# A minibinder against a NUDIX domain-containing protein

The target is a NUDIX domain-containing protein, from a family known for hydrolysing nucleoside diphosphate derivatives. Its binding site combines aromatic side chains with several arginines, mostly on strands and adjoining loops.

Target sequence: MSPVPRLAARVLLLDPADRVLLLRFEDRQTDYAWWTTPGGGIRPGESPEAAARREVAEETGLSELALGPCVWLREFEFTWRGRRYRQREHIFGARVAAFEASRAGFEAQELDLLPEHRWWTAAEIERSRDRFGPRRLGAMLRELLVTGFPAEPIEIGV

Starting binder, 89 residues: SEEEKEDKKLVKKLLEALKKILPEKQYNKVLKVGKKALDKVPAAQTAEKIVEALEKLPSSPKVEEAIDLTEFVIILIEFGEGDDILKDQ

Here is the predicted structure of the unmutated complex.
Amino acid sequence: MSPVPRLAARVLLLDPADRVLLLRFEDRQTDYAWWTTPGGGIRPGESPEAAARREVAEETGLSELALGPCVWLREFEFTWRGRRYRQREHIFGARVAAFEASRAGFEAQELDLLPEHRWWTAAEIERSRDRFGPRRLGAMLRELLVTGFPAEPIEIGV
Amino acid sequence: SEEEKEDKKLVKKLLEALKKILPEKQYNKVLKVGKKALDKVPAAQTAEKIVEALEKLPSSPKVEEAIDLTEFVIILIEFGEGDDILKDQ
Repeated sequence: MSPVPRLAARVLLLDPADRVLLLRFEDRQTDYAWWTTPGGGIRPGESPEAAARREVAEETGLSELALGPCVWLREFEFTWRGRRYRQREHIFGARVAAFEASRAGFEAQELDLLPEHRWWTAAEIERSRDRFGPRRLGAMLRELLVTGFPAEPIEIGV
Repeated sequence: SEEEKEDKKLVKKLLEALKKILPEKQYNKVLKVGKKALDKVPAAQTAEKIVEALEKLPSSPKVEEAIDLTEFVIILIEFGEGDDILKDQ
């Protein structure tokens, strides 16, 4: 029984202070919250790069993104509502101006519909008790910032 | 480890949420499985055993809700994100 393929694109938006923009989601049944990069599913016929730009625009309002290279690749399987999925993620790097990303193109009413945003340093992520996706985001970001964007994407674990 | 301790706290919160979803008799069966497993195996495996226990219950909208929530918690523990797959539904 083959898992259903699911493709996704995400972006590490980095400001000049080497902070990453994360979005906060909350499950009201368990009161758990987690932080993850902007991103989402790749549509049929859409490139990973186009999906990354679209998701960033939709989730942050930043419509003119100087997208950098794919820095991480991630693949994992999970079960949801009785179906097995295999998800493959392309995670891009991008350097942006922090304040402009958080204010780009949104009216006050539209901002109420967006997930909560926060700029995080790698150190803040590493010492936080909050949940992050990917799980080791803080440590991996710290390494990425030391080495710079790699010439080829790095396959990352969970 | 600190990470495993946090993951087990999430499973405990899951069990608290399941108490609100399931009738008491069904909840007690699942709680027994969850508590036994928490002492013996990692949090992700505990949540998997909770799904298995839920799948043995008679199907109902409340049992399906409990399974969905437990599967979501497994995803959060294992991968660090509640994915936008929920938006596609």

The binder meets this site through helix 1, helix 4 and its C-terminal segment. All structures and binding outcomes here are computed, not measured. Each mutant is built on the running best and compared with it.

## E65H+E71Y

Binder E65 hydrogen-bonds to target Q29, while binder E71 lies against target T79 and W80 and hydrogen-bonds to the R81 backbone. With E65H+E71Y in place, predicted binding is far weaker. No reliable complex emerges, perhaps because the rings cannot reproduce the glutamates' hydrogen bonds.

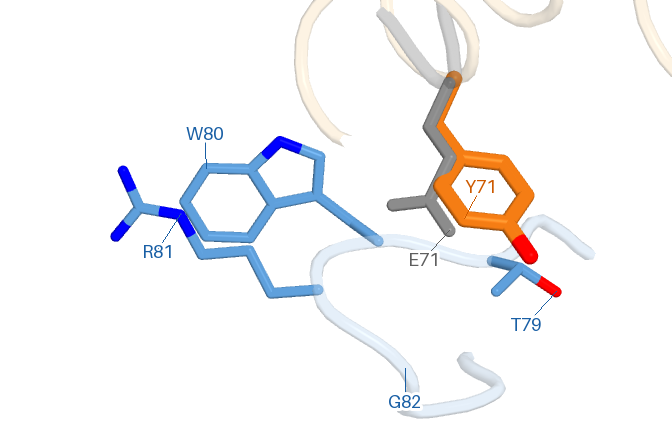
E71Y overlaid on the earlier pose near target T79, W80 and R81, with the old side chain gray, the new one orange and target residues blue. These views use one predicted model apiece and draw its polar contacts as dashes; the text goes by what most predictions agree on, which may be fewer bonds.

## E6R+E81R

Binder E6 grazes target Y32, R129 and R131; binder E81 forms salt bridges with target R10 and R74 and hydrogen-bonds to T36. The predicted outlook is strongly negative. The binder's placement becomes uncertain, plausibly because both new positive charges face arginines.

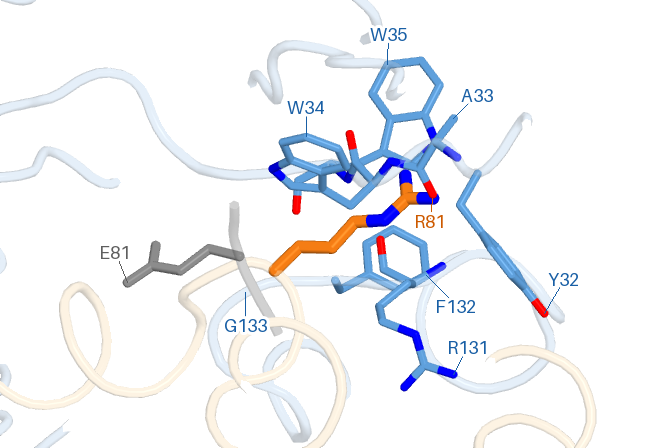
E81R overlaid on the earlier pose near target W34, R131 and G133.

## E81S+D83E

Binder E81 pairs with target R10 and R74, and binder D83 with target R6, also hydrogen-bonding to Q87. Both lie near the like charge of target E89. Relative to the running best, E81S+D83E makes a better predicted binder, and it is carried forward.

S81 gives up its salt bridges, but the longer E83 reaches target R10, rests on F25 and hydrogen-bonds to W34. These contacts, with less acid crowded around target E89, may outweigh the loss.

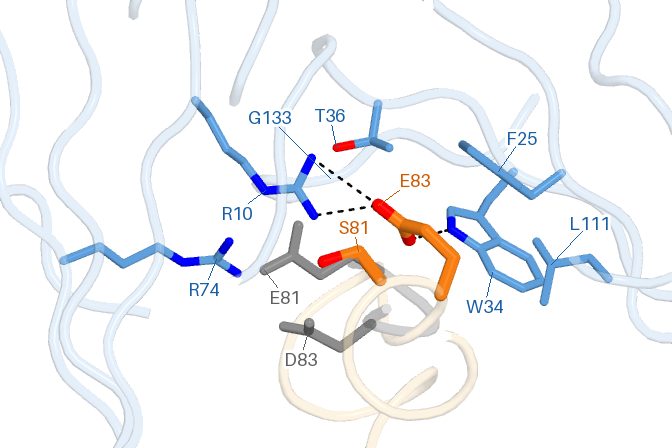
E81S+D83E with target R10, F25, W34, T36 and R74.

## E6A+G80E

Binder E6 skims target R131, and binder G80 lightly touches target W34, F132, G133 and R135. The mutant is predicted to bind far worse, with no dependable pose. The loop may need glycine's small size or backbone freedom.

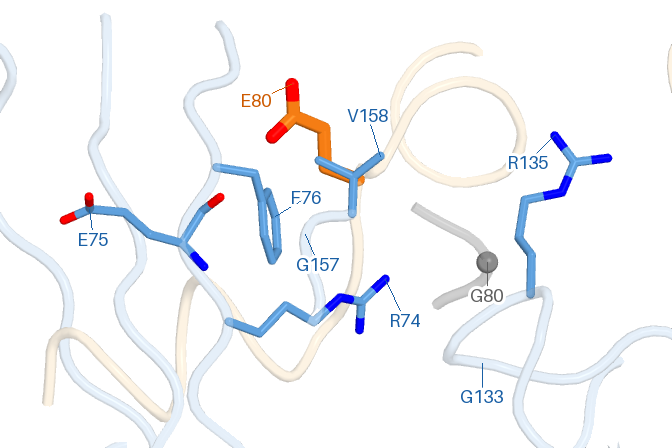
G80E overlaid on the earlier pose near target R74, G133 and R135.

## D7E+Q89I

Binder D7 bridges target R131 and R135, while binder Q89 brushes target W80 and R81. If D7E+Q89I is introduced, binding is expected to weaken sharply. The pose is unresolved. Glutamate preserves the charge, so its extra length or the terminal isoleucine may be responsible.

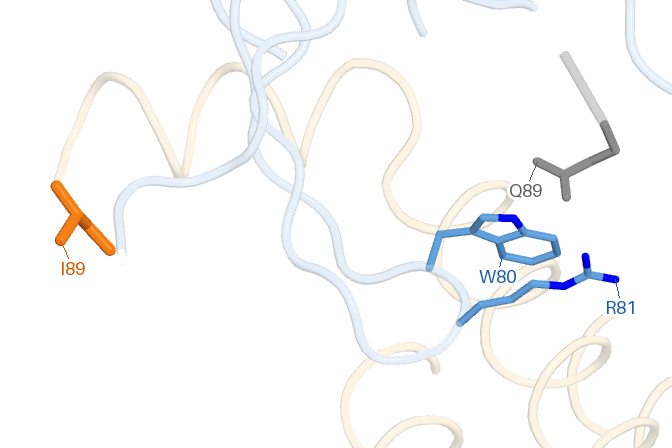
Q89I overlaid on the earlier pose near target W80 and R81.

## D68M+S81H

Binder D68 forms a salt bridge with target R81; binder S81 makes slight contact with target W34, T36 and R74. Introducing D68M+S81H greatly decreases predicted affinity and leaves no convincing complex. Methionine cannot keep the ion pair, and histidine may fit the loop poorly.

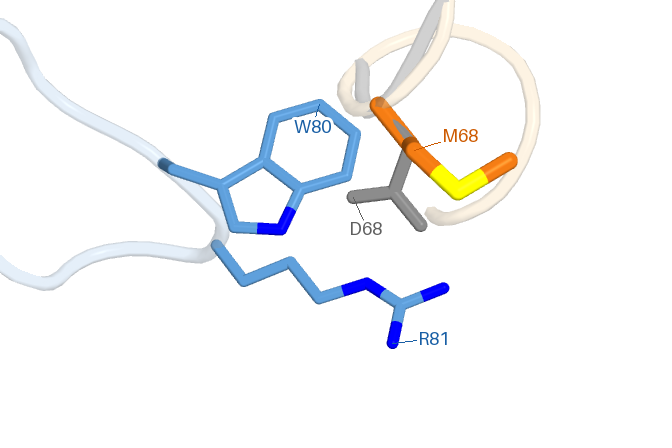
D68M overlaid on the earlier pose near target W80 and R81.

## F79E+G82F

Binder F79 rests on target F76 and V158, its backbone hydrogen-bonding to R74. Binder G82 grazes target W34. With both mutations, modelled binding is much weaker, and no pose is trustworthy. Putting charge on a nonpolar patch is probably costly, as may be crowding the loop.

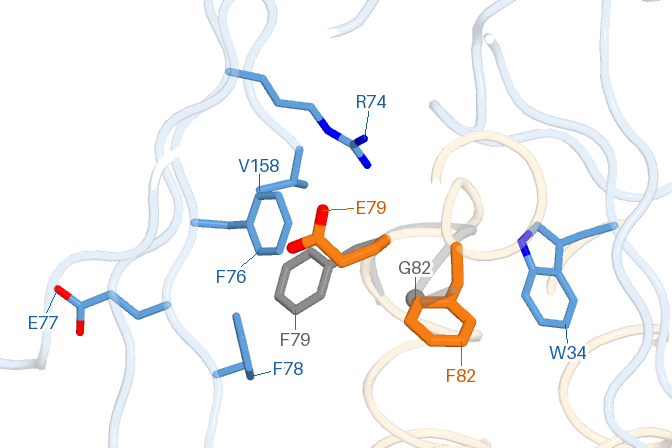
F79E+G82F overlaid on the earlier pose near target W34, F76 and V158.

## D7H+D88L

Binder D7 pairs with target R131 and R135, and binder D88 with target R6. The computed outlook is strongly negative, with the binder's position undetermined. Both mutations remove acids from arginine partners, and their effects cannot be separated here.

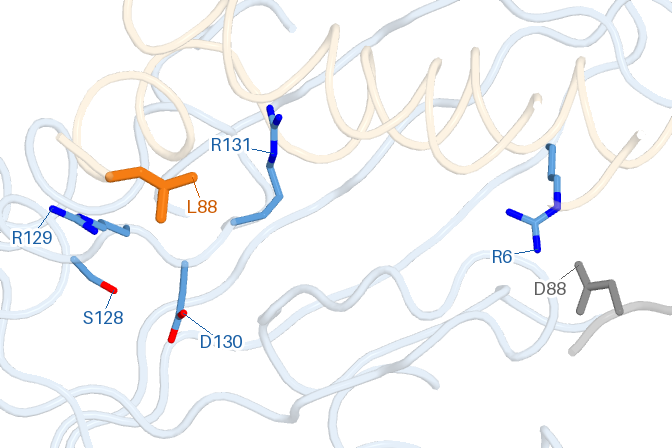
D88L overlaid on the earlier pose, with target R6, R129 and R131.

## L76F+G82Y

Binder L76 sits against target W34, which binder G82 only skims. This pair makes a far poorer predicted binder, lacking a credible pose. Two added rings may overfill the space around the tryptophan.

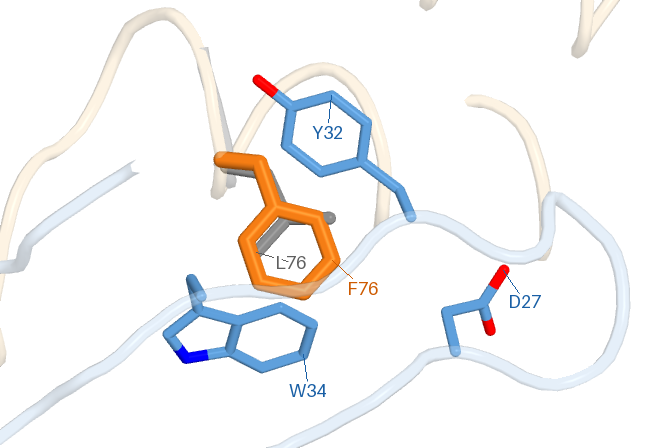
L76F overlaid on the earlier pose near target D27, Y32 and W34.

## D68A+F72A

Binder D68 pairs with target R81, and binder F72 nestles against target D27, W34 and W80. The binder ends up binding far worse in the model, with no settled placement. Alanines probably strip helix 4 of both an ion pair and a broad packing surface.

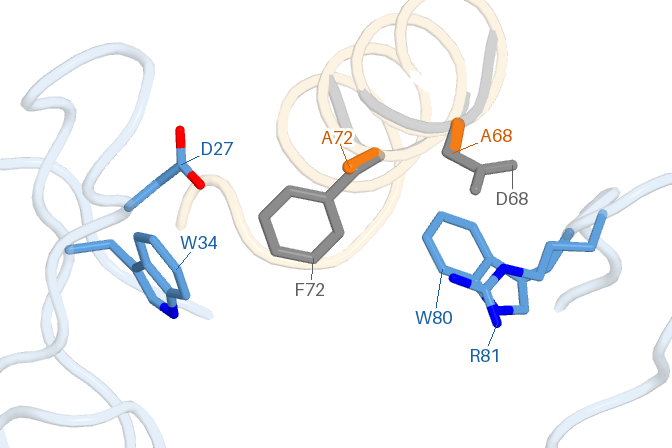
D68A+F72A overlaid on the earlier pose near target D27, W34, W80 and R81.

## L14H+F72I

Binder L14 brushes target T30, while binder F72 contacts target D27, W34 and W80. If L14H+F72I is introduced, binding is expected to weaken.

H14 grazes target Y32. Of the phenylalanine's partners, I72 retains only target W80, and binder L86 loses its hold on that tryptophan. Isoleucine seems unable to span the surface that the ring covers, though H14 may contribute.

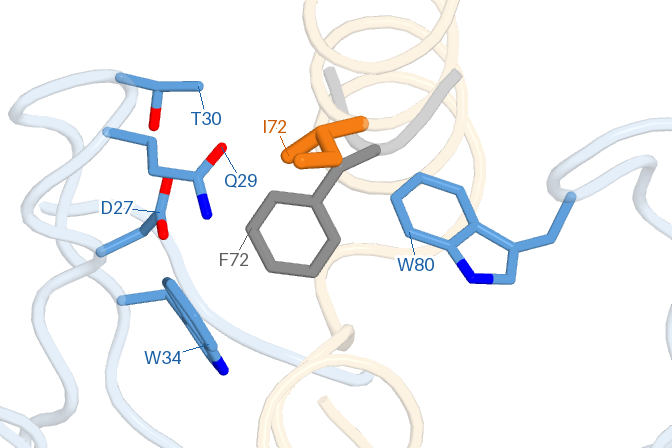
F72I with target D27, W34 and W80.

## L69F+D88E

Binder L69 leans on target Q29, and binder D88 pairs with target R6. Introducing L69F+D88E sharply lowers predicted affinity, and no reliable pose results. Both mutations add size while preserving chemical character; the contacts do not reveal which matters.

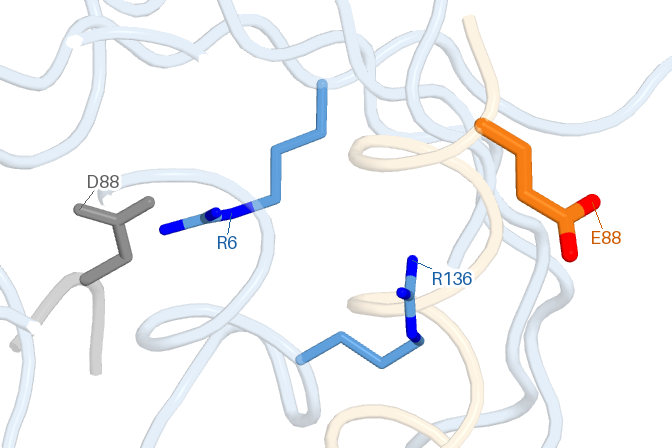
D88E overlaid on the earlier pose, with target R6 and R136.

## E83D+D84G

Binder E83 engages target R10, F25 and W34. Binder D84 pairs with target R6 and R10, touches G40 and hydrogen-bonds to Q87. With E83D+D84G in place, predicted binding is weaker.

D83 keeps its salt bridge and packing but loses the hydrogen bond to target W34. G84 retains only a backbone hydrogen bond to target R6, and binder L86 leaves target W80. The missing carboxylate at 84 is a likely cost.

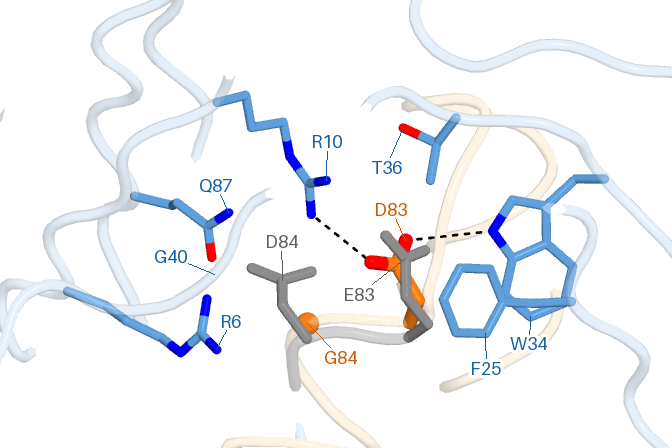
E83D+D84G with target R6, R10, F25, W34 and Q87.

## Q45E+D88I

Binder Q45, in helix 3, has no lasting target contact; binder D88 forms a salt bridge with target R6. The predicted outlook is positive, and this mutant becomes the running best.

E45 still makes no steady contact, but I88 settles against target R6, F78, W80 and Y85. This nonpolar packing plausibly outweighs the lost salt bridges, including those from binder K87 to target E55 and E59. Leucine fared differently at 88, but came with D7H.

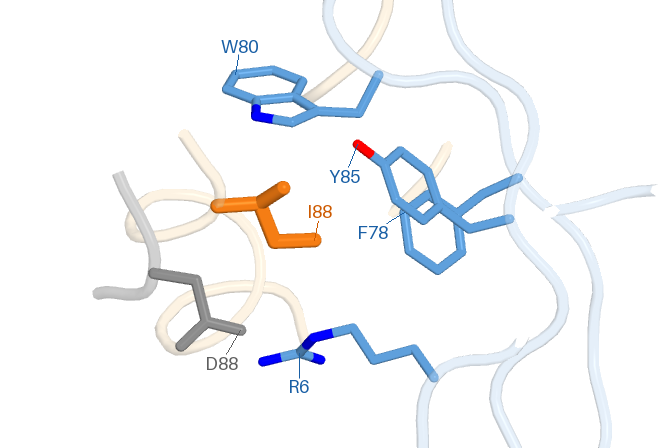
D88I with target R6, F78, W80 and Y85.

## E6S+S81E

Binder E6 just reaches target R131, and binder S81 skims target W34 and T36. Relative to the running best, E6S+S81E gives a better predicted binder and is kept.

S6 hydrogen-bonds to target R131. The restored E81 regains target R10, R74 and T36 and rests on G133, although target E89 remains close. Binder K87 now pairs with target E110, and binder L10 reaches target T30. The earlier gain from E81S+D83E may therefore owe more to E83 than to serine.

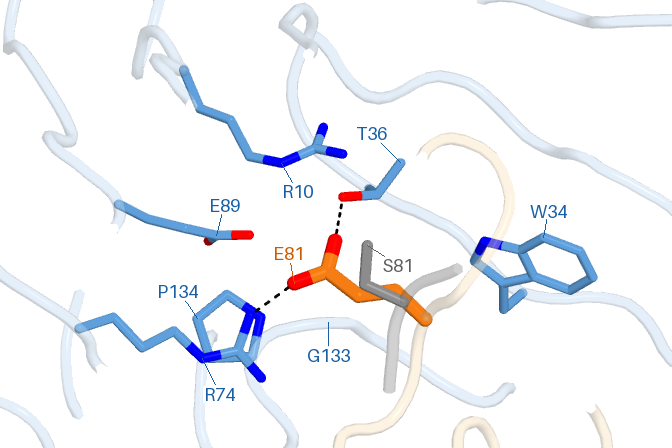
S81E with target R10, T36, R74, E89 and G133.

## E65R+I77V

Binder E65 grazes target Q29, and the backbone of binder I77 hydrogen-bonds to target R135. This mutant is predicted to bind far worse, without a dependable pose. Valine could keep a backbone bond, so the contacts offer no clear explanation.

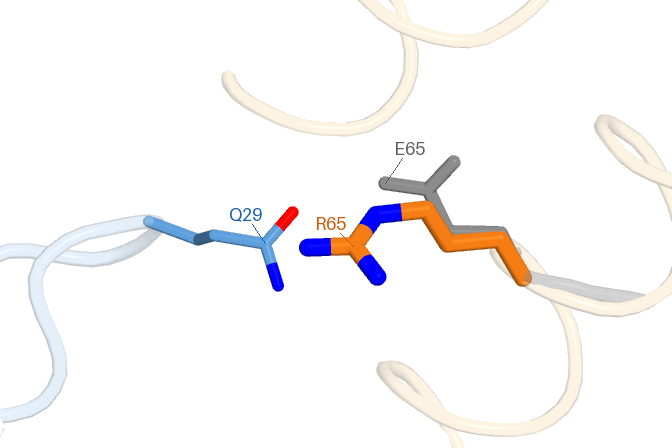
E65R overlaid on the earlier pose near target Q29.

## I85P+I88D

Binder I85 and I88 both lie against target F78 and W80, and I88 also meets target R6 and Y85. If both mutations are introduced, binding is expected to weaken greatly. No convincing complex forms. Aspartate likely forfeits the nonpolar packing, while proline may distort helix 5.

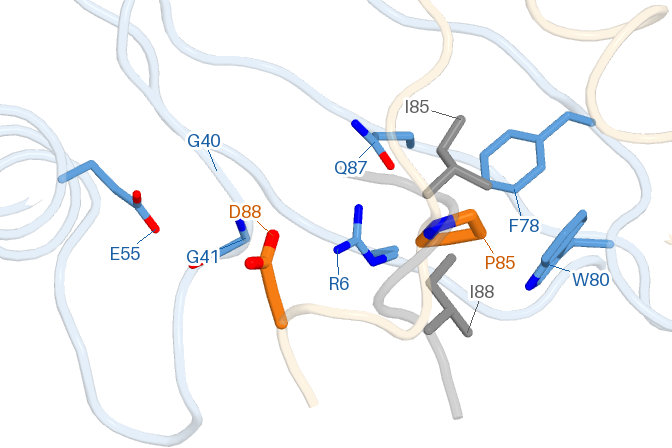
I85P+I88D overlaid on the earlier pose near target R6, F78 and W80.

## D84P+I85P

Binder D84 pairs with target R6, touches G40 and hydrogen-bonds to the G41 backbone; binder I85 covers target F78 and W80. Introducing D84P+I85P greatly decreases predicted affinity.

P84 keeps the backbone bond to target R6 and meets Q87, but has no salt bridge. P85 retains only target W80. Binder F72 loses target W80, and binder E83 its hydrogen bond to target W34, suggesting that consecutive prolines disturb neighbouring contacts too.

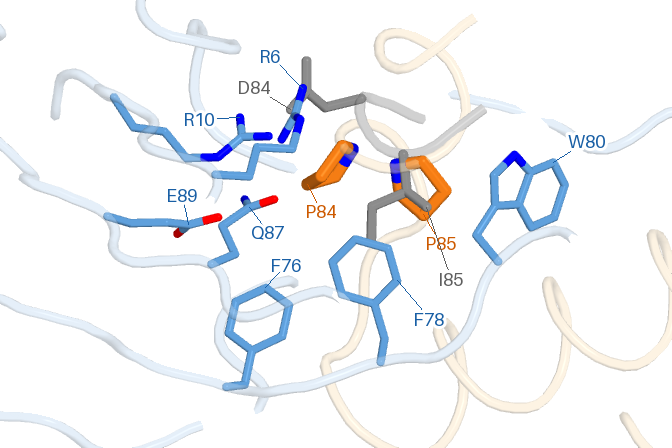
D84P+I85P with target R6, F78, W80 and Q87.

## The resulting design

The overall best carries E6S+Q45E+D83E+D88I, with E81 restored. It has a confidently modelled interface and is predicted to bind far better than the starting binder.

Final sequence: SEEEKSDKKLVKKLLEALKKILPEKQYNKVLKVGKKALDKVPAAETAEKIVEALEKLPSSPKVEEAIDLTEFVIILIEFGEGEDILKIQ

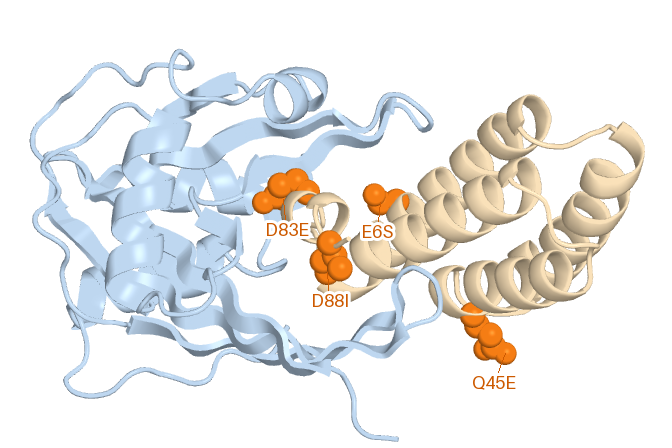
The whole final complex, with the target pale blue, the binder pale orange and side chains that differ from the start as orange spheres.

## What this target wants

Because mutations came in pairs, individual preferences remain inferences. The predictions favor acids facing the target's arginines: binder D7 at R131 and R135, D68 at R81, E81 at R10 and R74, E83 at R10, and D84 at R6. Binder S6 adds a hydrogen bond to target R131.

They also favor fitted nonpolar side chains: binder F72 against target W34 and W80, L76 against W34, F79 against F76 and V158, and I85 and I88 against F78 and W80.

They disfavor positive charge facing the arginines, larger replacements for binder G80 and G82, smaller side chains at binder position 72, and prolines in helix 5.